# Reading the binding surface of an S100 protein

A phenylalanine sits beside a leucine in an oily patch on Protein S100 from Archelosauria, with aspartates to one side and a loop to the other. Our binder is an 80-residue helical miniprotein facing this surface. Nothing here was measured: every structure and outcome comes from computational prediction.

Target: MENLLDDNLLKYFTQYALMEGSTSALSIGGLKNLLQNQFAQYLKGAFSLDNIIKSLDKNNDGKVSFEEFLSIIKRVTGTGQ

Starting binder: PPPTKREVRRVFNQKARLAMEIKRYLKKVKSKRKKEEFKKELLEILDDLVEARTYREKRRVRRKLRRLLRRVKRVVKEEQ

Computed backbone of the complex, before any changes:
Amino acid sequence: MENLLDDNLLKYFTQYALMEGSTSALSIGGLKNLLQNQFAQYLKGAFSLDNIIKSLDKNNDGKVSFEEFLSIIKRVTGTGQ
Amino acid sequence: PPPTKREVRRVFNQKARLAMEIKRYLKKVKSKRKKEEFKKELLEILDDLVEARTYREKRRVRRKLRRLLRRVKRVVKEEQ
Repeated sequence: MENLLDDNLLKYFTQYALMEGSTSALSIGGLKNLLQNQFAQYLKGAFSLDNIIKSLDKNNDGKVSFEEFLSIIKRVTGTGQ
Repeated sequence: PPPTKREVRRVFNQKARLAMEIKRYLKKVKSKRKKEEFKKELLEILDDLVEARTYREKRRVRRKLRRLLRRVKRVVKEEQ
């Protein structure tokens, strides 16, 4: 079952990155759209969209790698560490 | 026999690397028509990715990604 989540995450990341013309990373704005469209049910409390974006802005040049994206989703959904 | 966790993870990582590389080369394609055709094919392969249930089906998705990458690279070289 973890494989099905990972495959879906690869699909979503690639789709949203293609929509913005990015080569290998997803913009902060693209991540916001992805989370709102595909994972809205998990965006509450400590995992509000504002908190997620704020934590990313201090260490990123406006881009989110696939590995960072995986880490974020797995924390938000409670499926990973 | 079912695949090991290590084998499954390796195939996933290879698919992820292939998808990112396809995107990198796709940006280099000059022909707008070919670029859109390749984008459409990539999106179709991503649909196959999430629908694949067996390990054989998951490896077939990897093969489709490899073939697409080769085709995109060839077009980029031909346009140079």

Each round makes substitutions in the working design, the best so far. Residues belong to the binder unless marked as the target's.

## Around the target's aspartates

In round 1, how would you describe the impact of K5R and V8Y on binding?

Result: Positive, in the prediction, and both carry forward. On helix 1, V8 only packed against target N3. Tyrosine adds hydrogen bonds to that residue's backbone and to target D7. Position 5 makes no steady contact, so Y8 is the likelier contributor, though it is not tested alone.

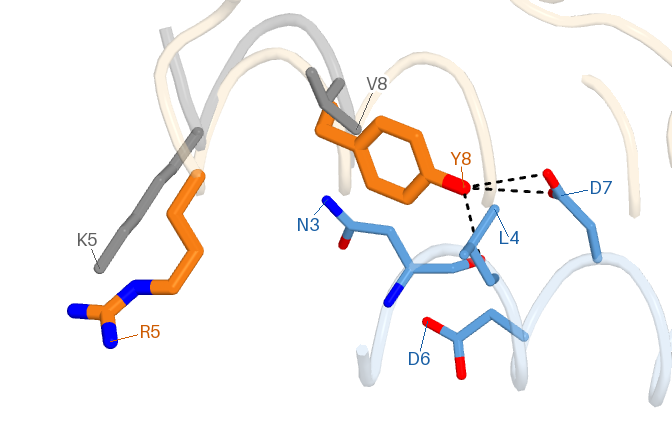
V8Y and K5R near target N3 and D7, with old side chains gray, new ones orange and target residues blue. Here and below, any dashes link polar atoms that lie close in one sampled model; only those that persist from model to model count as bonds in the text.

In round 2, how would you characterise the effect of K15A, K23R, L43F and K58R?

Result: Very unfavourable: predicted binding suffers badly. K15 was marginal, but K23 lay along target T14, A17, L18 and T23, L43 met target Q15 and L18, and K58 paired with target D7. Bulkier replacements may fit poorly, but no reliable pose emerges to check.

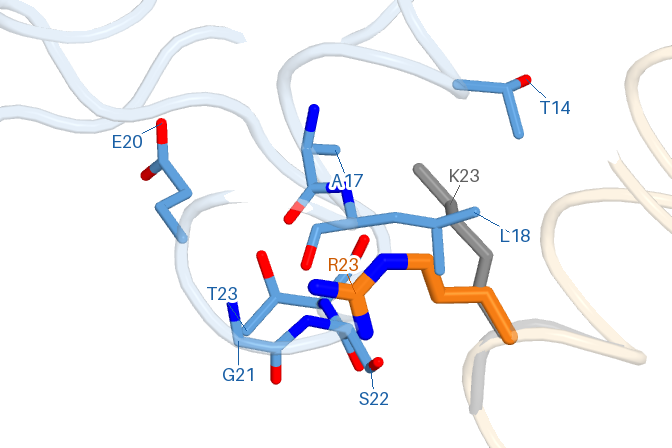
K23R, laid onto the earlier pose, near target T14, L18 and T23.

If round 3 introduces F12L and K58W, what happens to binding?

Result: Predicted binding decreases. Leucine keeps the contacts of F12 with target D6, L10 and F66. Tryptophan, on helix 3, cannot replace the salt bridge from K58 to target D7, a plausible cost.

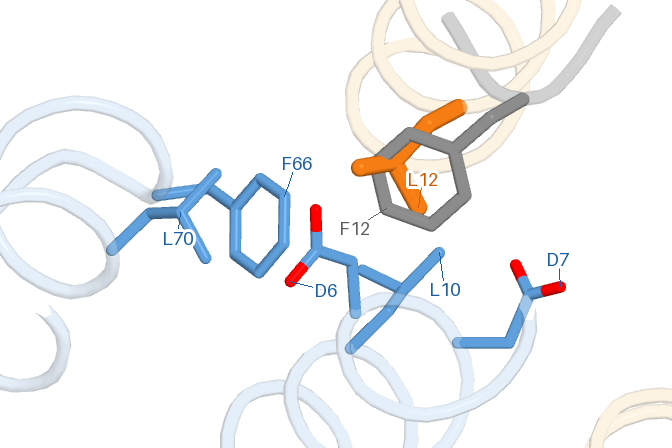
F12L beside target D6, L10 and F66.

What impact do L49Y and K58E have in round 4?

Result: Strongly negative, by prediction, with no dependable pose. Both L49 and K58 contacted target D7. Glutamate would put like charges together, and tyrosine might crowd the spot.

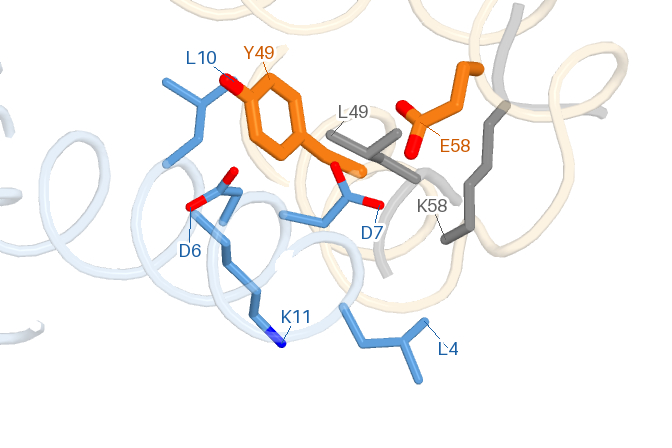
L49Y and K58E, laid onto the earlier pose, near target D7.

What is the effect of Y8K and K58M in round 5?

Result: Unfavourable: modelled binding suffers. K8 merely brushes target N3, without the tyrosine's hydrogen bonds, and M58 loses the salt bridge. K15 now pairs with target D7, apparently without making up the loss.

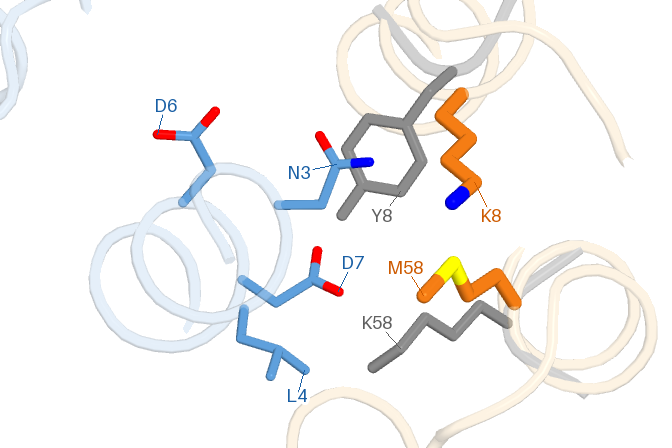
Y8K and K58M near target N3 and D7.

What happens to binding with Y8T, F12Y, M20S and L49N in round 6?

Result: Predicted binding stays about level, and the working design stands. T8 loses steady contact, and S20 gives up methionine's packing on target F13. Meanwhile, Y12 keeps the ring's contacts and hydrogen-bonds to the backbone of target D6, and N49 hydrogen-bonds to target D7. Gains and losses may cancel.

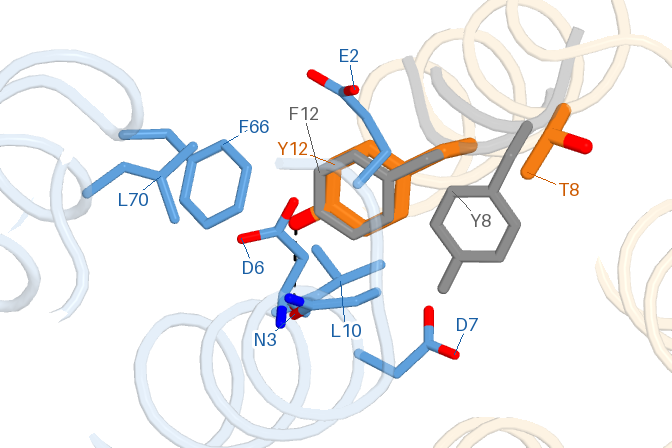
F12Y and Y8T near target N3, D6, L10 and F66.

## Along the helical face

How would you describe the impact of Y8S, K39M, L43Y and L49Y in round 7?

Result: Heavily negative, the model suggests, and no trustworthy pose remains. Serine is probably too short for the hydrogen bonds of Y8. On helix 2, K39 only grazed target L18, while tyrosines replace smaller leucines facing target L18 and D7. The blame cannot be divided.

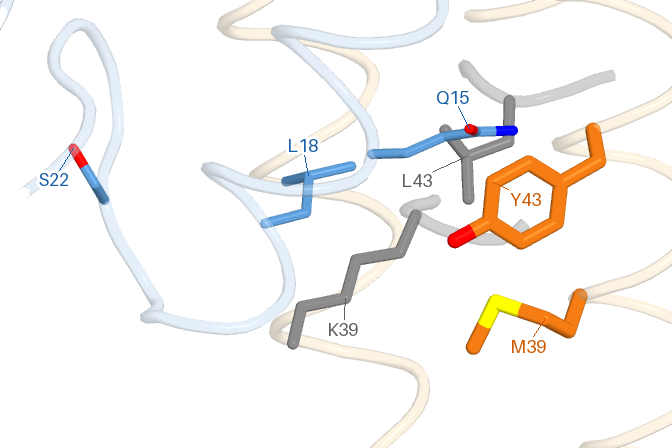
L43Y and K39M near target Q15 and L18.

How would you characterise A19P and L49I in round 8?

Result: Very unfavourable: computed binding falls steeply. The pose shifts. Where A19 skimmed target L10 and T14, proline packs on target L10, F13 and F66, while I49 still meets target D7. However, Y8 loses its hydrogen bonds and F12 leaves target L10. Proline lacks the backbone hydrogen a helix needs and may distort helix 1.

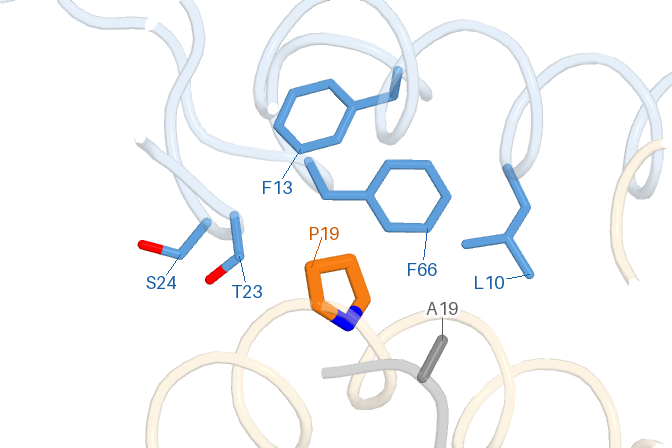
A19P near target L10, F13 and F66, with the old binder laid onto the new pose.

If round 9 brings Y8R, R9H, A19G and L43I, what happens?

Result: Predicted binding decreases sharply, leaving the pose uncertain. R9 formed a salt bridge with target D6, which mostly neutral histidine is unlikely to keep. Glycine may loosen helix 1, and the contacts of Y8 and L43 are also at risk.

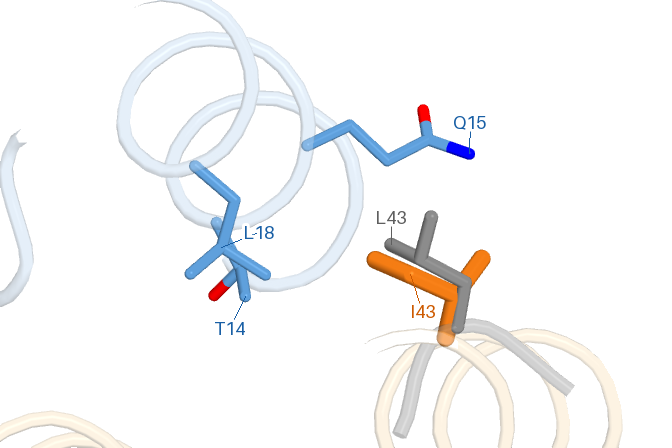
L43I near target T14, Q15 and L18.

What impact do P1S and L26A have in round 10?

Result: Positive, as modelled, and both carry forward. Position 1, in the terminal loop, has no steady contact, and alanine removes a light touch on target L18. Y8 also loses its backbone hydrogen bond to target N3, and M20 leaves target F13. The contacts do not explain the gain.

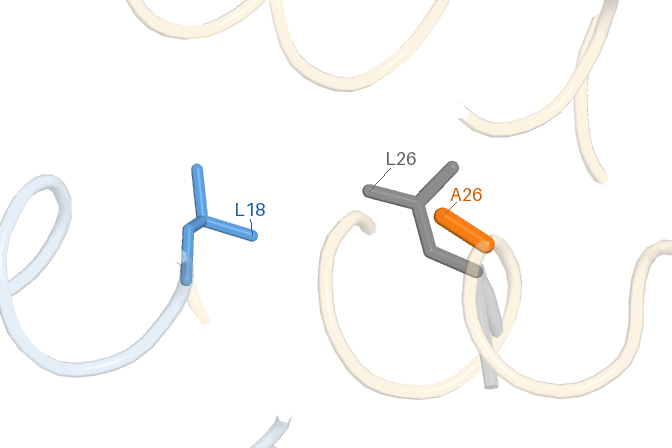
L26A near target L18.

What is the effect of Y8L, D47R, L49N and K58R in round 11?

Result: Very unfavourable: expected binding suffers greatly, with no credible pose. Y8 packed on target N3, and L49 and K58 met target D7. D47 paired with target K11, so arginine there would turn attraction into repulsion. That is a reasonable suspect, especially as N49 was tolerated in round 6.

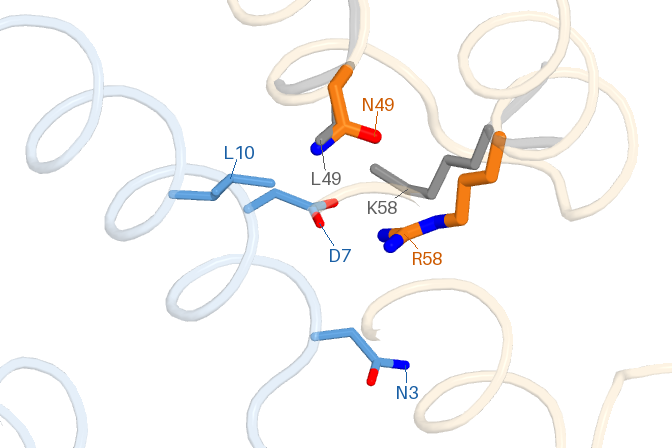
L49N and K58R, laid onto the earlier pose, near target D7.

What happens with M20K, L46Q, D47Y and L49W in round 12?

Result: Predicted binding drops steeply, and the model cannot place the binder reliably. Polar side chains replace M20, against target F66, and L46, against target L10, K11 and T14. Tyrosine removes the charge facing target K11, and tryptophan adds bulk by target D7. Any could contribute.

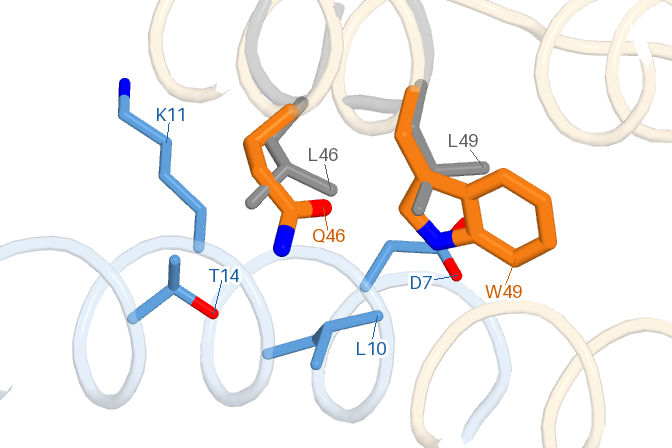
L46Q and L49W, laid onto the earlier pose, near target D7, L10, K11 and T14.

## The loop edge and the oily patch

How would you describe the impact of K15M, K23L, A26L and Y55F in round 13?

Result: Positive, by prediction, and all carry forward. L23 gives up lysine's hydrogen bond to the backbone of target T23 and packs on target T14, L18 and S24. An uncharged side chain may suit this partly oily edge. M15 and the restored L26 touch the target only lightly, and F55 has no steady contact. Y8 regains its bond to target N3 and M20 returns to target F13, so credit stays with the group.

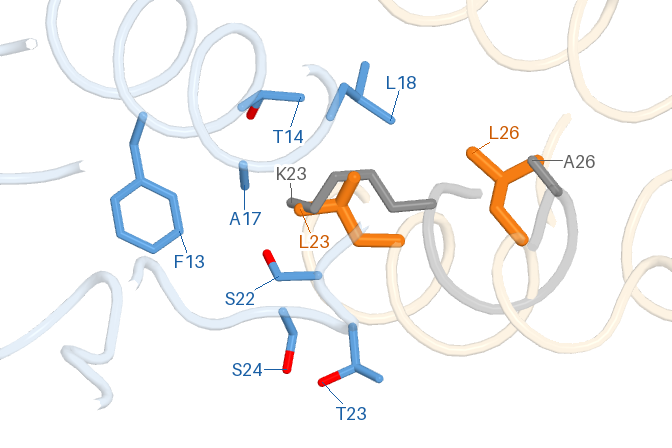
K23L and A26L near target T14, L18 and S24.

How would you characterise F12I, M20L, L42E and V50A in round 14?

Result: Very unfavourable: modelled binding suffers severely, with no convincing pose. F12 and M20 both reached target F66, which shorter, branched replacements may not manage. Glutamate brings charge where L42 met target T14, and alanine trims the packing of V50 on target D7, N8 and K11.

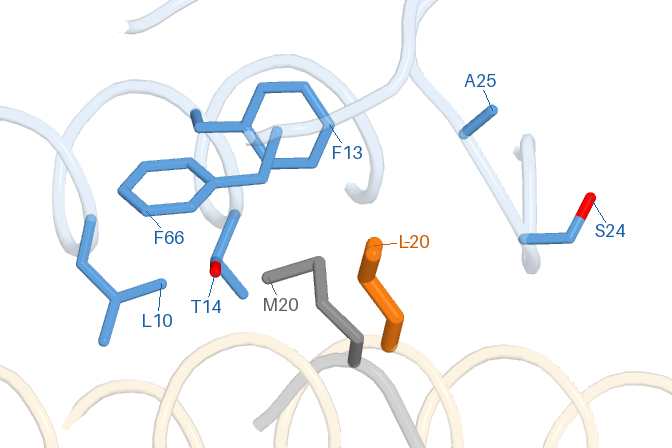
M20L near target F13, S24 and F66.

If round 15 introduces F12H and K39Y, what happens?

Result: Predicted binding decreases greatly. Y39 packs on target L18 as lysine did. H12 hydrogen-bonds to the backbone of target D6, like Y12 earlier, but loses target L10. A smaller, more polar ring probably covers this patch poorly.

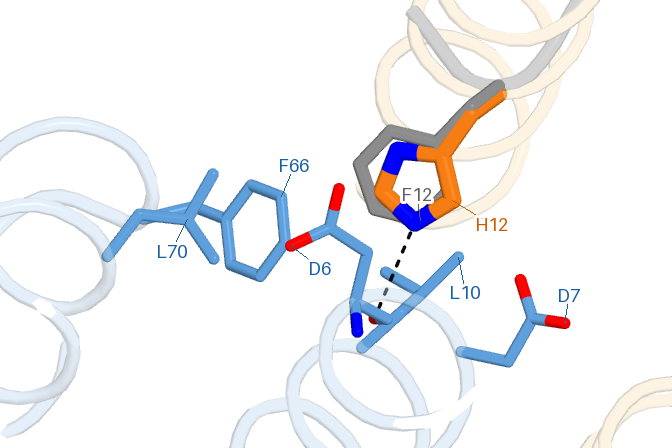
F12H beside target D6, L10 and F66.

What impact do F12L and L43T have in round 16?

Result: Strongly negative, the prediction says. This time L12 misses target F66, and T43 scarcely reaches target Q15 and L18. A16 and L46 also leave target L10. Shrinking both side chains seems to weaken the hydrophobic seal.

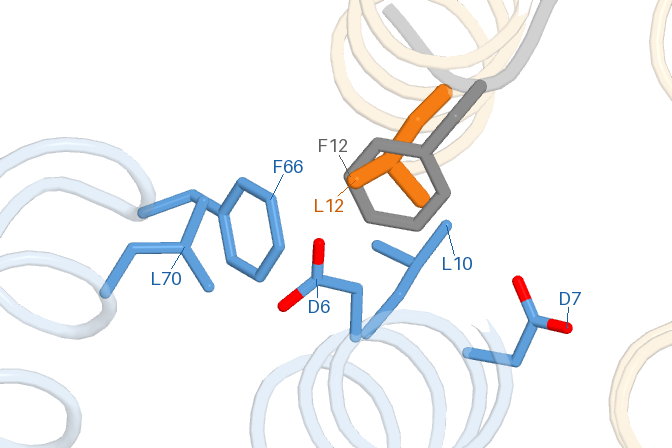
F12L beside target L10 and F66.

What is the effect of L46V and L49A in round 17?

Result: Neutral: computed binding is essentially unaltered, and neither is kept. V46 loses target T14 but holds target L10 and K11, while A49 only grazes target D7. Y8 loses its hydrogen bonds too. These positions appear to tolerate smaller nonpolar side chains.

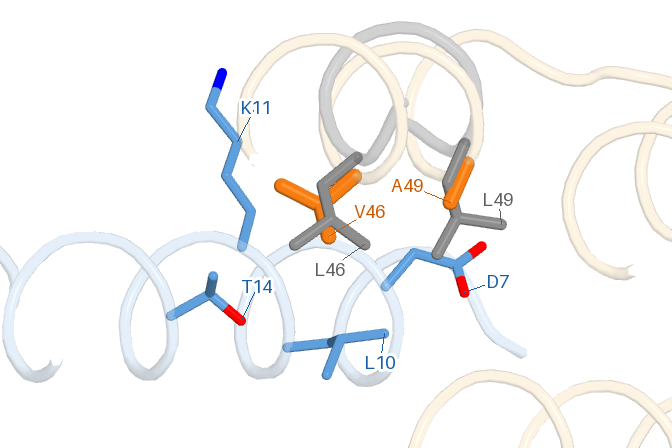
L46V and L49A near target D7, L10, K11 and T14.

## What this target wants

The best design comes from round 13 and is predicted to bind far better than the start. It carries P1S, K5R, V8Y, K15M, K23L and Y55F.

Final binder: SPPTRREYRRVFNQMARLAMEILRYLKKVKSKRKKEEFKKELLEILDDLVEARTFREKRRVRRKLRRLLRRVKRVVKEEQ

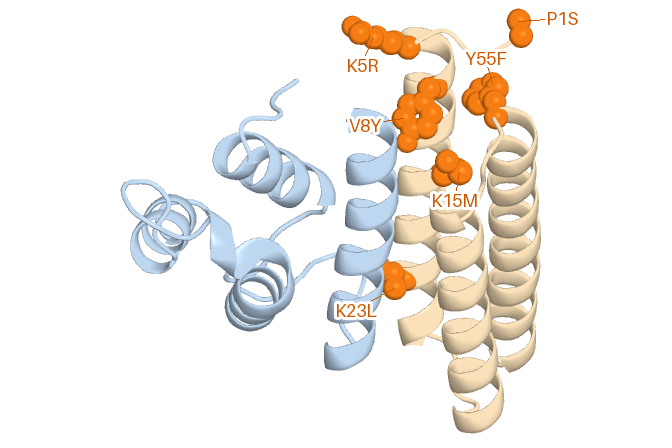
The final complex, target pale blue and binder pale orange, with side chains that differ from the start as orange spheres.

The predictions favor hydrophobic cover over target L10, F13 and F66: phenylalanine or perhaps tyrosine at binder position 12, flanked by A16 and M20. Leucines at 23 and 43 extend that cover to target L18, while nonpolar residues at 46 and 50 pack along target K11.

Around this core, they favor matched charges: R9 for target D6, K58 for target D7 and D47 for target K11. Y8 adds hydrogen bonds near target N3, though some variants hold level without them.

They disfavor reversing those charges, proline or glycine at 19, smaller side chains at 12, and aromatic bulk at 43 or 49. Since every round combines substitutions, these preferences remain inferences about individual positions.